Client: How can a small binder hold a surface that mixes an exposed, acidic strand edge with a helix bearing both greasy and polar side chains? That is the problem posed by this Bet v I/Major latex protein domain-containing protein from rosids.

The target sequence: MSLFGKVEADVEIKAPAEKFHEIVSCRPHHISNVSPGVIQGCALHEGDWGNENSVINWDYVHDGKAKVAKEIIEAIDKENNSVTFKVIEGDLMEEYKNIKITIQATPKGEGSLVHWTIEYEKLHENIVEPNTLLQLALDLSKDLDAHLVQA

The starting 67-residue minibinder: MRARIRIEPNGNGTITITIDYDDGEAYVRLRATQRFSSARDLRRLRRQARRYVRYFRRLFLRRRRRQ

Computed backbone of the complex, before any changes:
Amino acid sequence: MSLFGKVEADVEIKAPAEKFHEIVSCRPHHISNVSPGVIQGCALHEGDWGNENSVINWDYVHDGKAKVAKEIIEAIDKENNSVTFKVIEGDLMEEYKNIKITIQATPKGEGSLVHWTIEYEKLHENIVEPNTLLQLALDLSKDLDAHLVQA
Amino acid sequence: MRARIRIEPNGNGTITITIDYDDGEAYVRLRATQRFSSARDLRRLRRQARRYVRYFRRLFLRRRRRQ
């Protein structure tokens, strides 16, 4: 039985790819003002905003409950508007031994396509796939899009 | 409005589910690869896919009457 899995989603947004990438990679601490129903807080634990190997604490709402996660910024690729977060502590570690989230925004028409990838290793076979976490990501993408197009 | 579900075996004991939602204004594609070994697994995957379709409709319906 394989405990490893991957779920992916593409969502179309109107905002430019570079603007979407910049807020999720370089100023994620602004997100709680944009999508407070999803992200309640984002604080720097180690390093600097926008830097690889920095460690970020997230307060978020998942399945109607307040949750926390500590994530390291594993990679930032500004050329391809991609950022990868690795979860190292928090509520998700009760279900997943390893879990990484990659977000890539690509220009499409006058807007962008945002590609979300969640790669994970379940702690046990009875752990469900992270479907509701992916739903949270899609909700966040629409809120960020609405904010970014107001400029 | 269109939602499409595709279920494709990979030949290595896994199956890939692709769900496309495209209503002309909003577009989402979800792809998940999961182990497949029994009819129970297939029933579970089909239920999961249907839940995603309902979720996509709710996510975008708030902006439009009837989707």

Consultant: The starting design pairs its third strand with the target's E8 to E12 stretch and lays its helix along the target's N131 to K142. All structures and binding outcomes here are computed, not measured. Mutations are always in the binder, and we compare each candidate with the parent sequence, the best design so far.

Client: Imagine R29→D with L30→F. On the strand, R29 makes backbone hydrogen bonds with target D10, and L30 rests on target L134. How does affinity compare?

Consultant: Predicted affinity is lower, and the model cannot place the binder reliably. Aspartate might repel D10, or phenylalanine might be too bulky, but both are guesses.

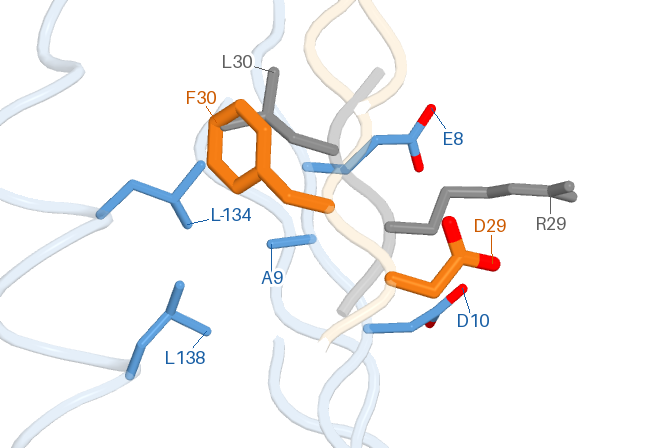
Binder L30→F and R29→D near target D10 and L134, with old side chains gray, new ones orange and target residues blue. Here and below, any dashes link polar atoms that lie close in one sampled model; the text goes by what most predictions agree on, which may be fewer bonds.

Client: Could Y52→L with L59→M cost some grip? In the helix, Y52 hydrogen-bonds to and rests on target N131, while L59 touches target D139.

Consultant: No, the predicted grip stays as before. L52 loses the hydrogen bond but lies against target N131 and Q135, and M59 adds target L138, as do binder V28 and F56. Extra packing may offset the lost bond.

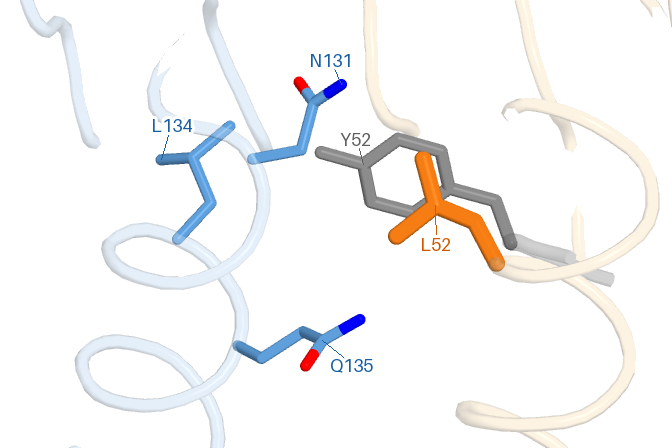
Y52→L beside target N131, L134 and Q135.

Client: Does Y27→W make the binder stickier? Strand residue Y27 pairs its backbone with target E12 and lies over E12 and L113.

Consultant: No, it is predicted to be about equally sticky. Tryptophan covers both and reaches target D10, but the backbone bond disappears. Either aromatic ring seems to serve.

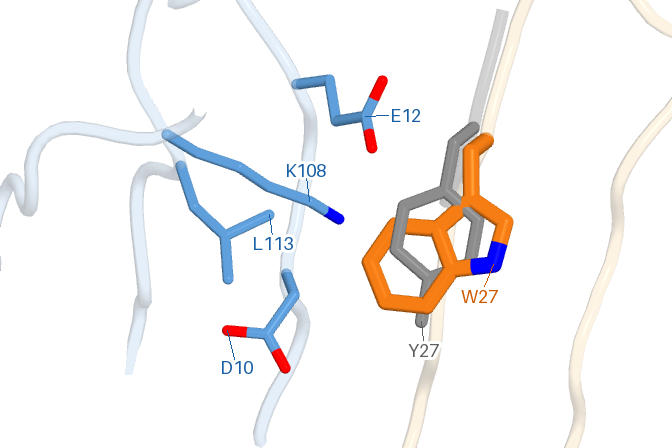
Y27→W with target D10, E12 and L113.

Client: Would A32→M with F60→V strengthen the grip? Strand residue A32 touches target V7, and helix residue F60 leans on target K142.

Consultant: No, predicted binding stays roughly where it is. M32 keeps V7 and reaches target N131, while V60 loses touch and binder Y52 drops its hydrogen bond. Gains and losses may cancel.

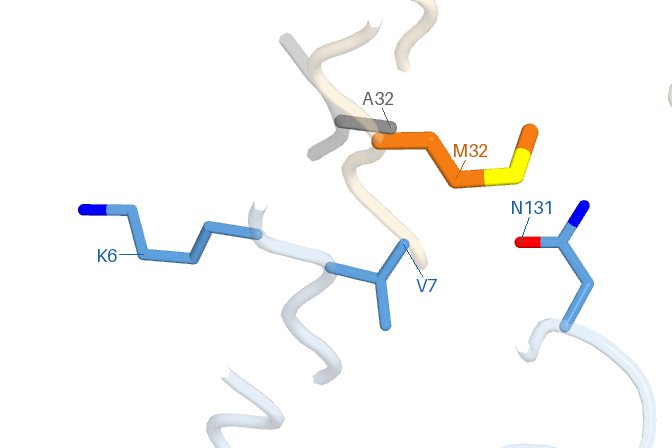
A32→M near target V7 and N131.

Client: What's the verdict on N12→D with L30→I? Binder N12 is in a loop with no lasting contact, and L30 sits on target L134.

Consultant: Very favourable: predicted binding improves greatly, and this becomes the parent sequence. I30 touches target A9 as well as L134, and binder Y55 settles against target D139. Branched isoleucine suits strands and may fit this greasy patch better. Binder D12 makes no steady contact, though we cannot exclude a contribution from it.

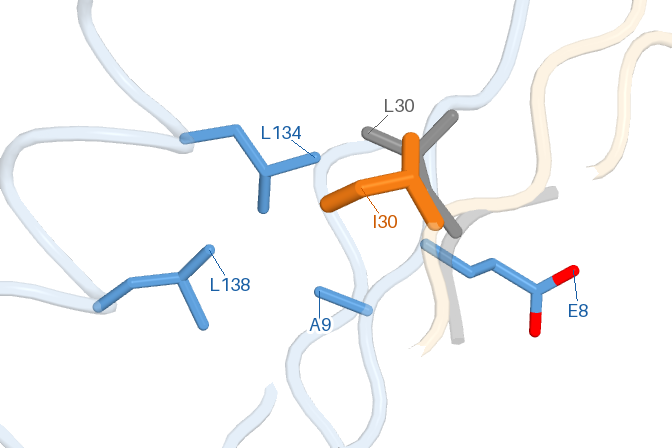
L30→I among target A9, L134 and L138.

Client: Is L59→I a stronger binder? L59 now rests against target D139 and K142.

Consultant: No, it is predicted to be weaker. Isoleucine only grazes D139. Branching next to the backbone may limit its reach and suit the helix less than leucine or methionine does.

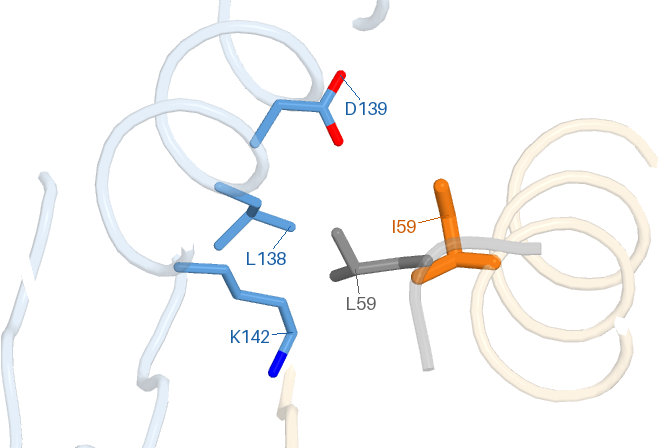
L59→I facing target L138, D139 and K142.

Client: Picture R29→K with R35→M, both on the strand. R29 pairs with target D10, and R35 just brushes target M1. Where does affinity go?

Consultant: Down, by prediction. K29 keeps the backbone bond and the positive charge, and M35 meets target S2. These contacts don't explain the decline.

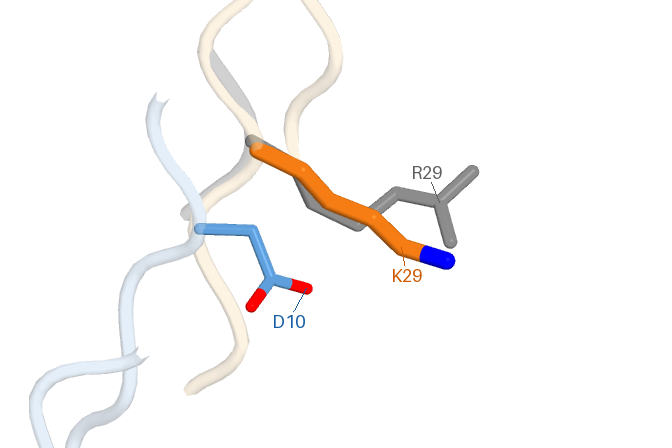
R29→K opposite target D10.

Client: Could Q48→H with R62→N loosen the hold? In the helix, Q48 lies against target N131 and hydrogen-bonds to it, while R62 has no regular partner.

Consultant: Yes, the modelled grip loosens. H48 hardly reaches N131, and N62 has no partner either. Losing glutamine's flexible, hydrogen-bonding amide is a plausible cause, though the mutations aren't separated.

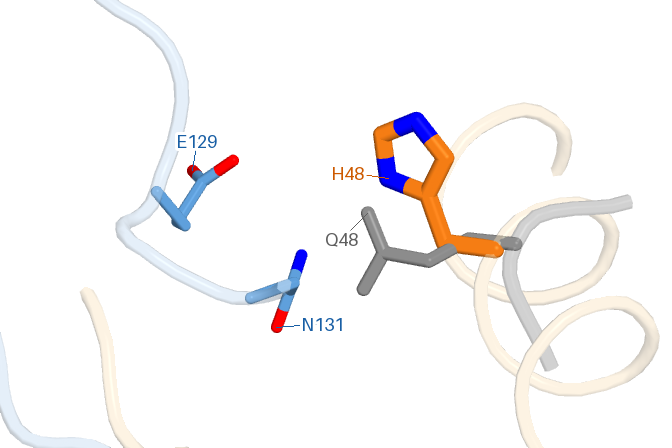
Q48→H near target E129 and N131.

Client: Does Q34→I add stickiness? Strand residue Q34 rests on target E129.

Consultant: Yes, it is predicted to be stickier, and the parent sequence takes it on. I34 touches the same glutamate. With no new partner, the gain may come from a steadier strand or better packing on E129's carbon chain.

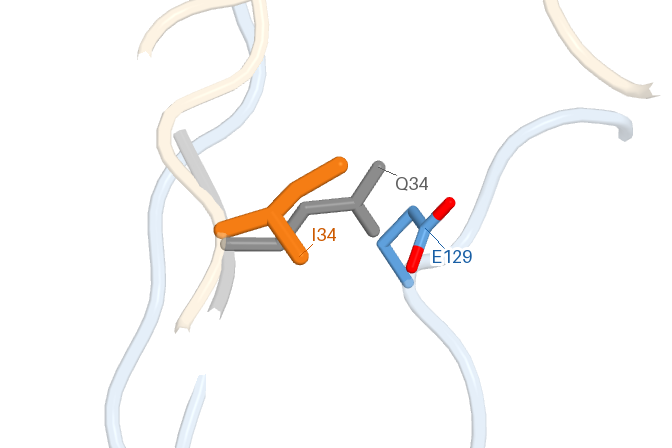
Q34→I against target E129.

Client: Would A32→D with R63→T firm up the grip? A32 touches target V7. Helix residue R63 lies along target K142, despite their like charges, and hydrogen-bonds to its backbone.

Consultant: No, the predicted grip weakens sharply. D32 puts a charge against greasy V7, where uncharged methionine is tolerated, and short T63 scarcely reaches K142. Either could be costly.

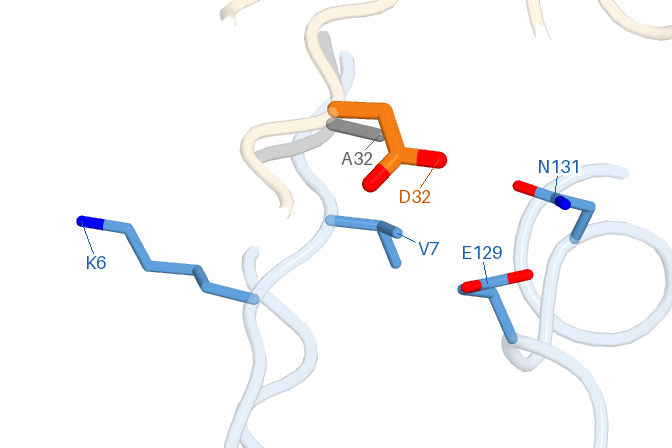
A32→D near target V7, E129 and N131.

Client: Your verdict on Y27→R with F56→W? Y27 pairs with target E12 and covers L113, and helix residue F56 skims target L138.

Consultant: Strongly unfavourable, with much weaker predicted binding. R27 forms a salt bridge with E12 but gives up the backbone bond and L113. W56 presses on target Q135 and L138, the binder shifts, and its V28 and I30 leave target V11, A9 and L134. The new contacts apparently cannot repay that lost hydrophobic packing.

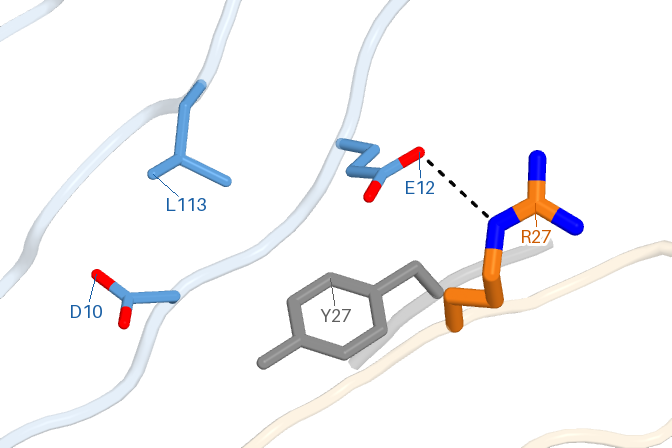
Y27→R with target D10, E12 and L113.

Client: Does R66→K give a stronger binder? R66, in the tail, forms a salt bridge with target D143.

Consultant: No, the prediction is equivalent. Lysine finds no steady partner, so this peripheral bridge seems dispensable.

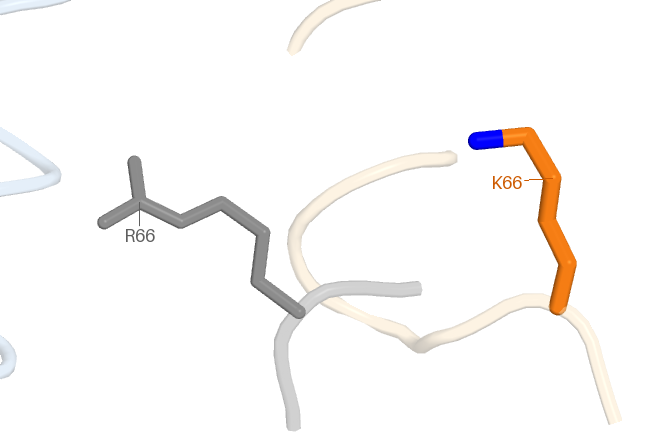
R66→K, with the old binder laid onto the new pose and no target residue close enough to draw.

Client: Suppose R29→E comes with R62→N. R29 pairs with target D10, and R62 now forms a salt bridge with target D139. How does affinity fare?

Consultant: Predicted affinity is far lower. E29 keeps the backbone bond but sets its negative charge beside D10. Binder R62's and R66's salt bridges vanish, although R31 gains one with D10. Repulsion probably contributes, but charge may not be everything, since the K29 candidate also falls behind.

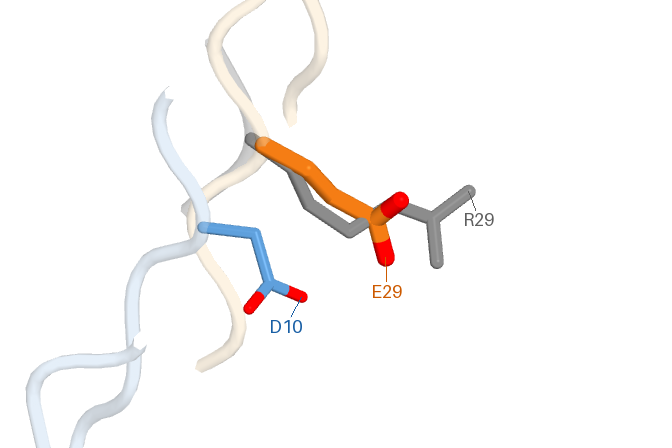
R29→E beside target D10.

Client: Could Q48→L with R66→Y cost grip? Q48 hydrogen-bonds to target N131, and R66 pairs with target D143.

Consultant: Yes, the predicted grip loosens greatly. L48 touches N131 but cannot hydrogen-bond with its side chain, Y66 has no steady contact, and binder R62 and R63 lose contacts too. Since lysine at 66 sheds its bridge harmlessly, suspicion falls on position 48, though tyrosine also removes a charge.

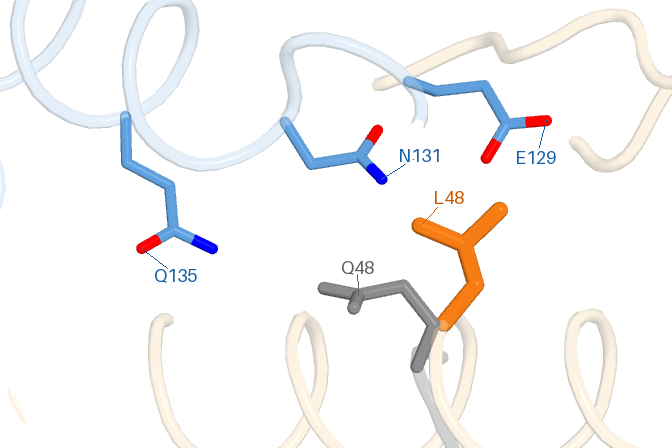
Q48→L near target E129, N131 and Q135.

Client: Is the binder stickier with R31→V? R31 pairs its backbone with target E8.

Consultant: No, it is predicted to be much less sticky, and no trustworthy pose emerges. Valine suits strands, so I suspect the missing positive charge: R31 forms a salt bridge with E8 in the starting design.

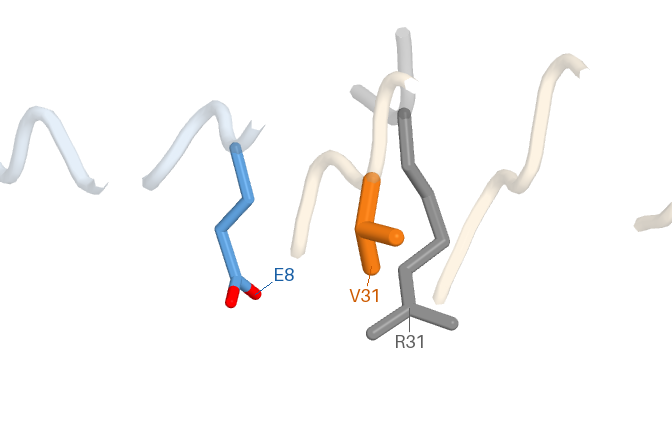
R31→V opposite target E8.

Client: Would S37→R with Y52→H strengthen binding? Loop residue S37 has no steady contact. Y52 lies on target N131 and Q135, hydrogen-bonding to N131.

Consultant: Yes, predicted binding strengthens, and both mutations enter the parent sequence. H52 hydrogen-bonds to both amides, which its compact polar ring seems to suit, although binder I30 loses target A9. R37 has no steady partner but could help through its charge, so the credit is uncertain.

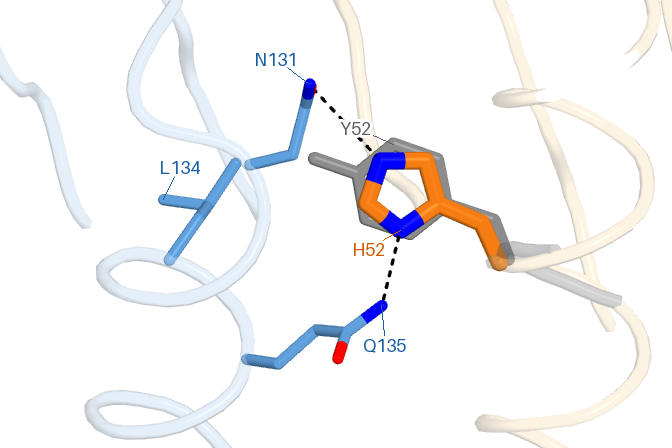
Y52→H with target N131, L134 and Q135.

Client: And the verdict on A32→V with R63→L? A32 touches target V7, while R63 rests on target K142 and now forms a salt bridge with D143.

Consultant: Very unfavourable, with far weaker predicted binding. V32 still touches V7, and L63 keeps K142 but loses the bridge. Binder Q48 also abandons target N131 for E129. Those lost polar contacts may be the cause; bulk alone at 32 is a poor explanation, given that methionine fits.

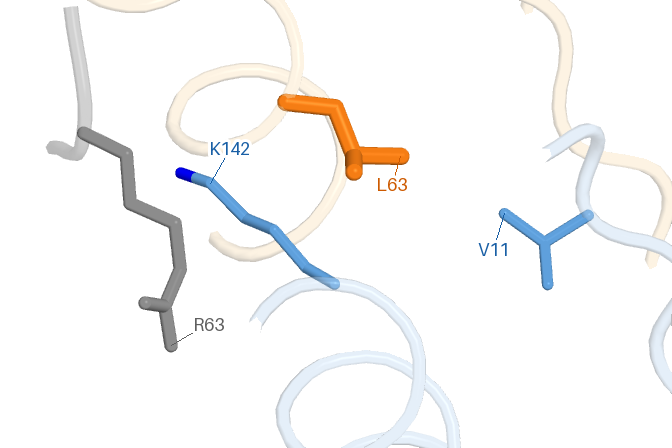
R63→L near target V11 and K142, with the old binder laid onto the new pose.

Client: Which design comes out best overall?

Consultant: The one carrying N12→D, L30→I, Q34→I, S37→R and Y52→H. It is predicted to bind far better than the start, with a confidently modelled interface.

Its sequence: MRARIRIEPNGDGTITITIDYDDGEAYVRIRATIRFRSARDLRRLRRQARRHVRYFRRLFLRRRRRQ

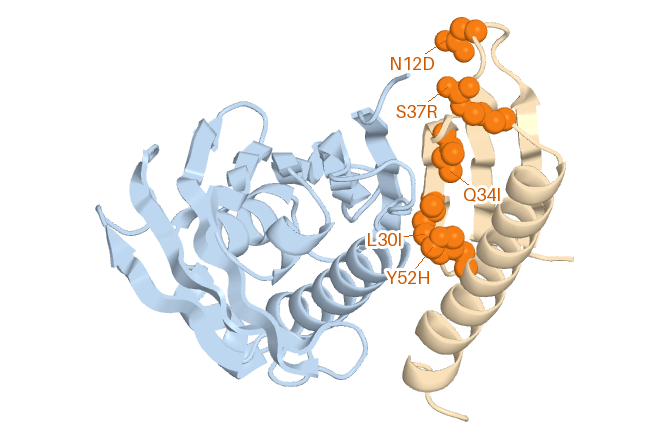
The final complex, with the target pale blue, the binder pale orange and side chains that differ from the start as orange spheres.

Client: So what does this target want from a binder?

Consultant: The predictions favor a strand whose backbone pairs with target K6, E8, D10 and E12. Along it, they favor an aromatic at binder position 27 over target L113, and arginines at 29 and 31 by the acidic edge. Binder V28, I30 and A32 cover greasy target V11, L134, L138 and V7, while I34 rests on target E129.

On the binder's helix, they favor hydrogen-bonding side chains at 48 and 52 facing target N131 and Q135, with Y55 retained against target D139. Leucine or methionine works at 59, and arginine at 63 reaches target K142 and D143.

They argue against acids at 29 or 32, removing R31 or R63, replacing Q48, isoleucine at 59, and arginine at 27 combined with a bulkier 56. Of these warnings, only those about 31 and 59 rest on single mutations.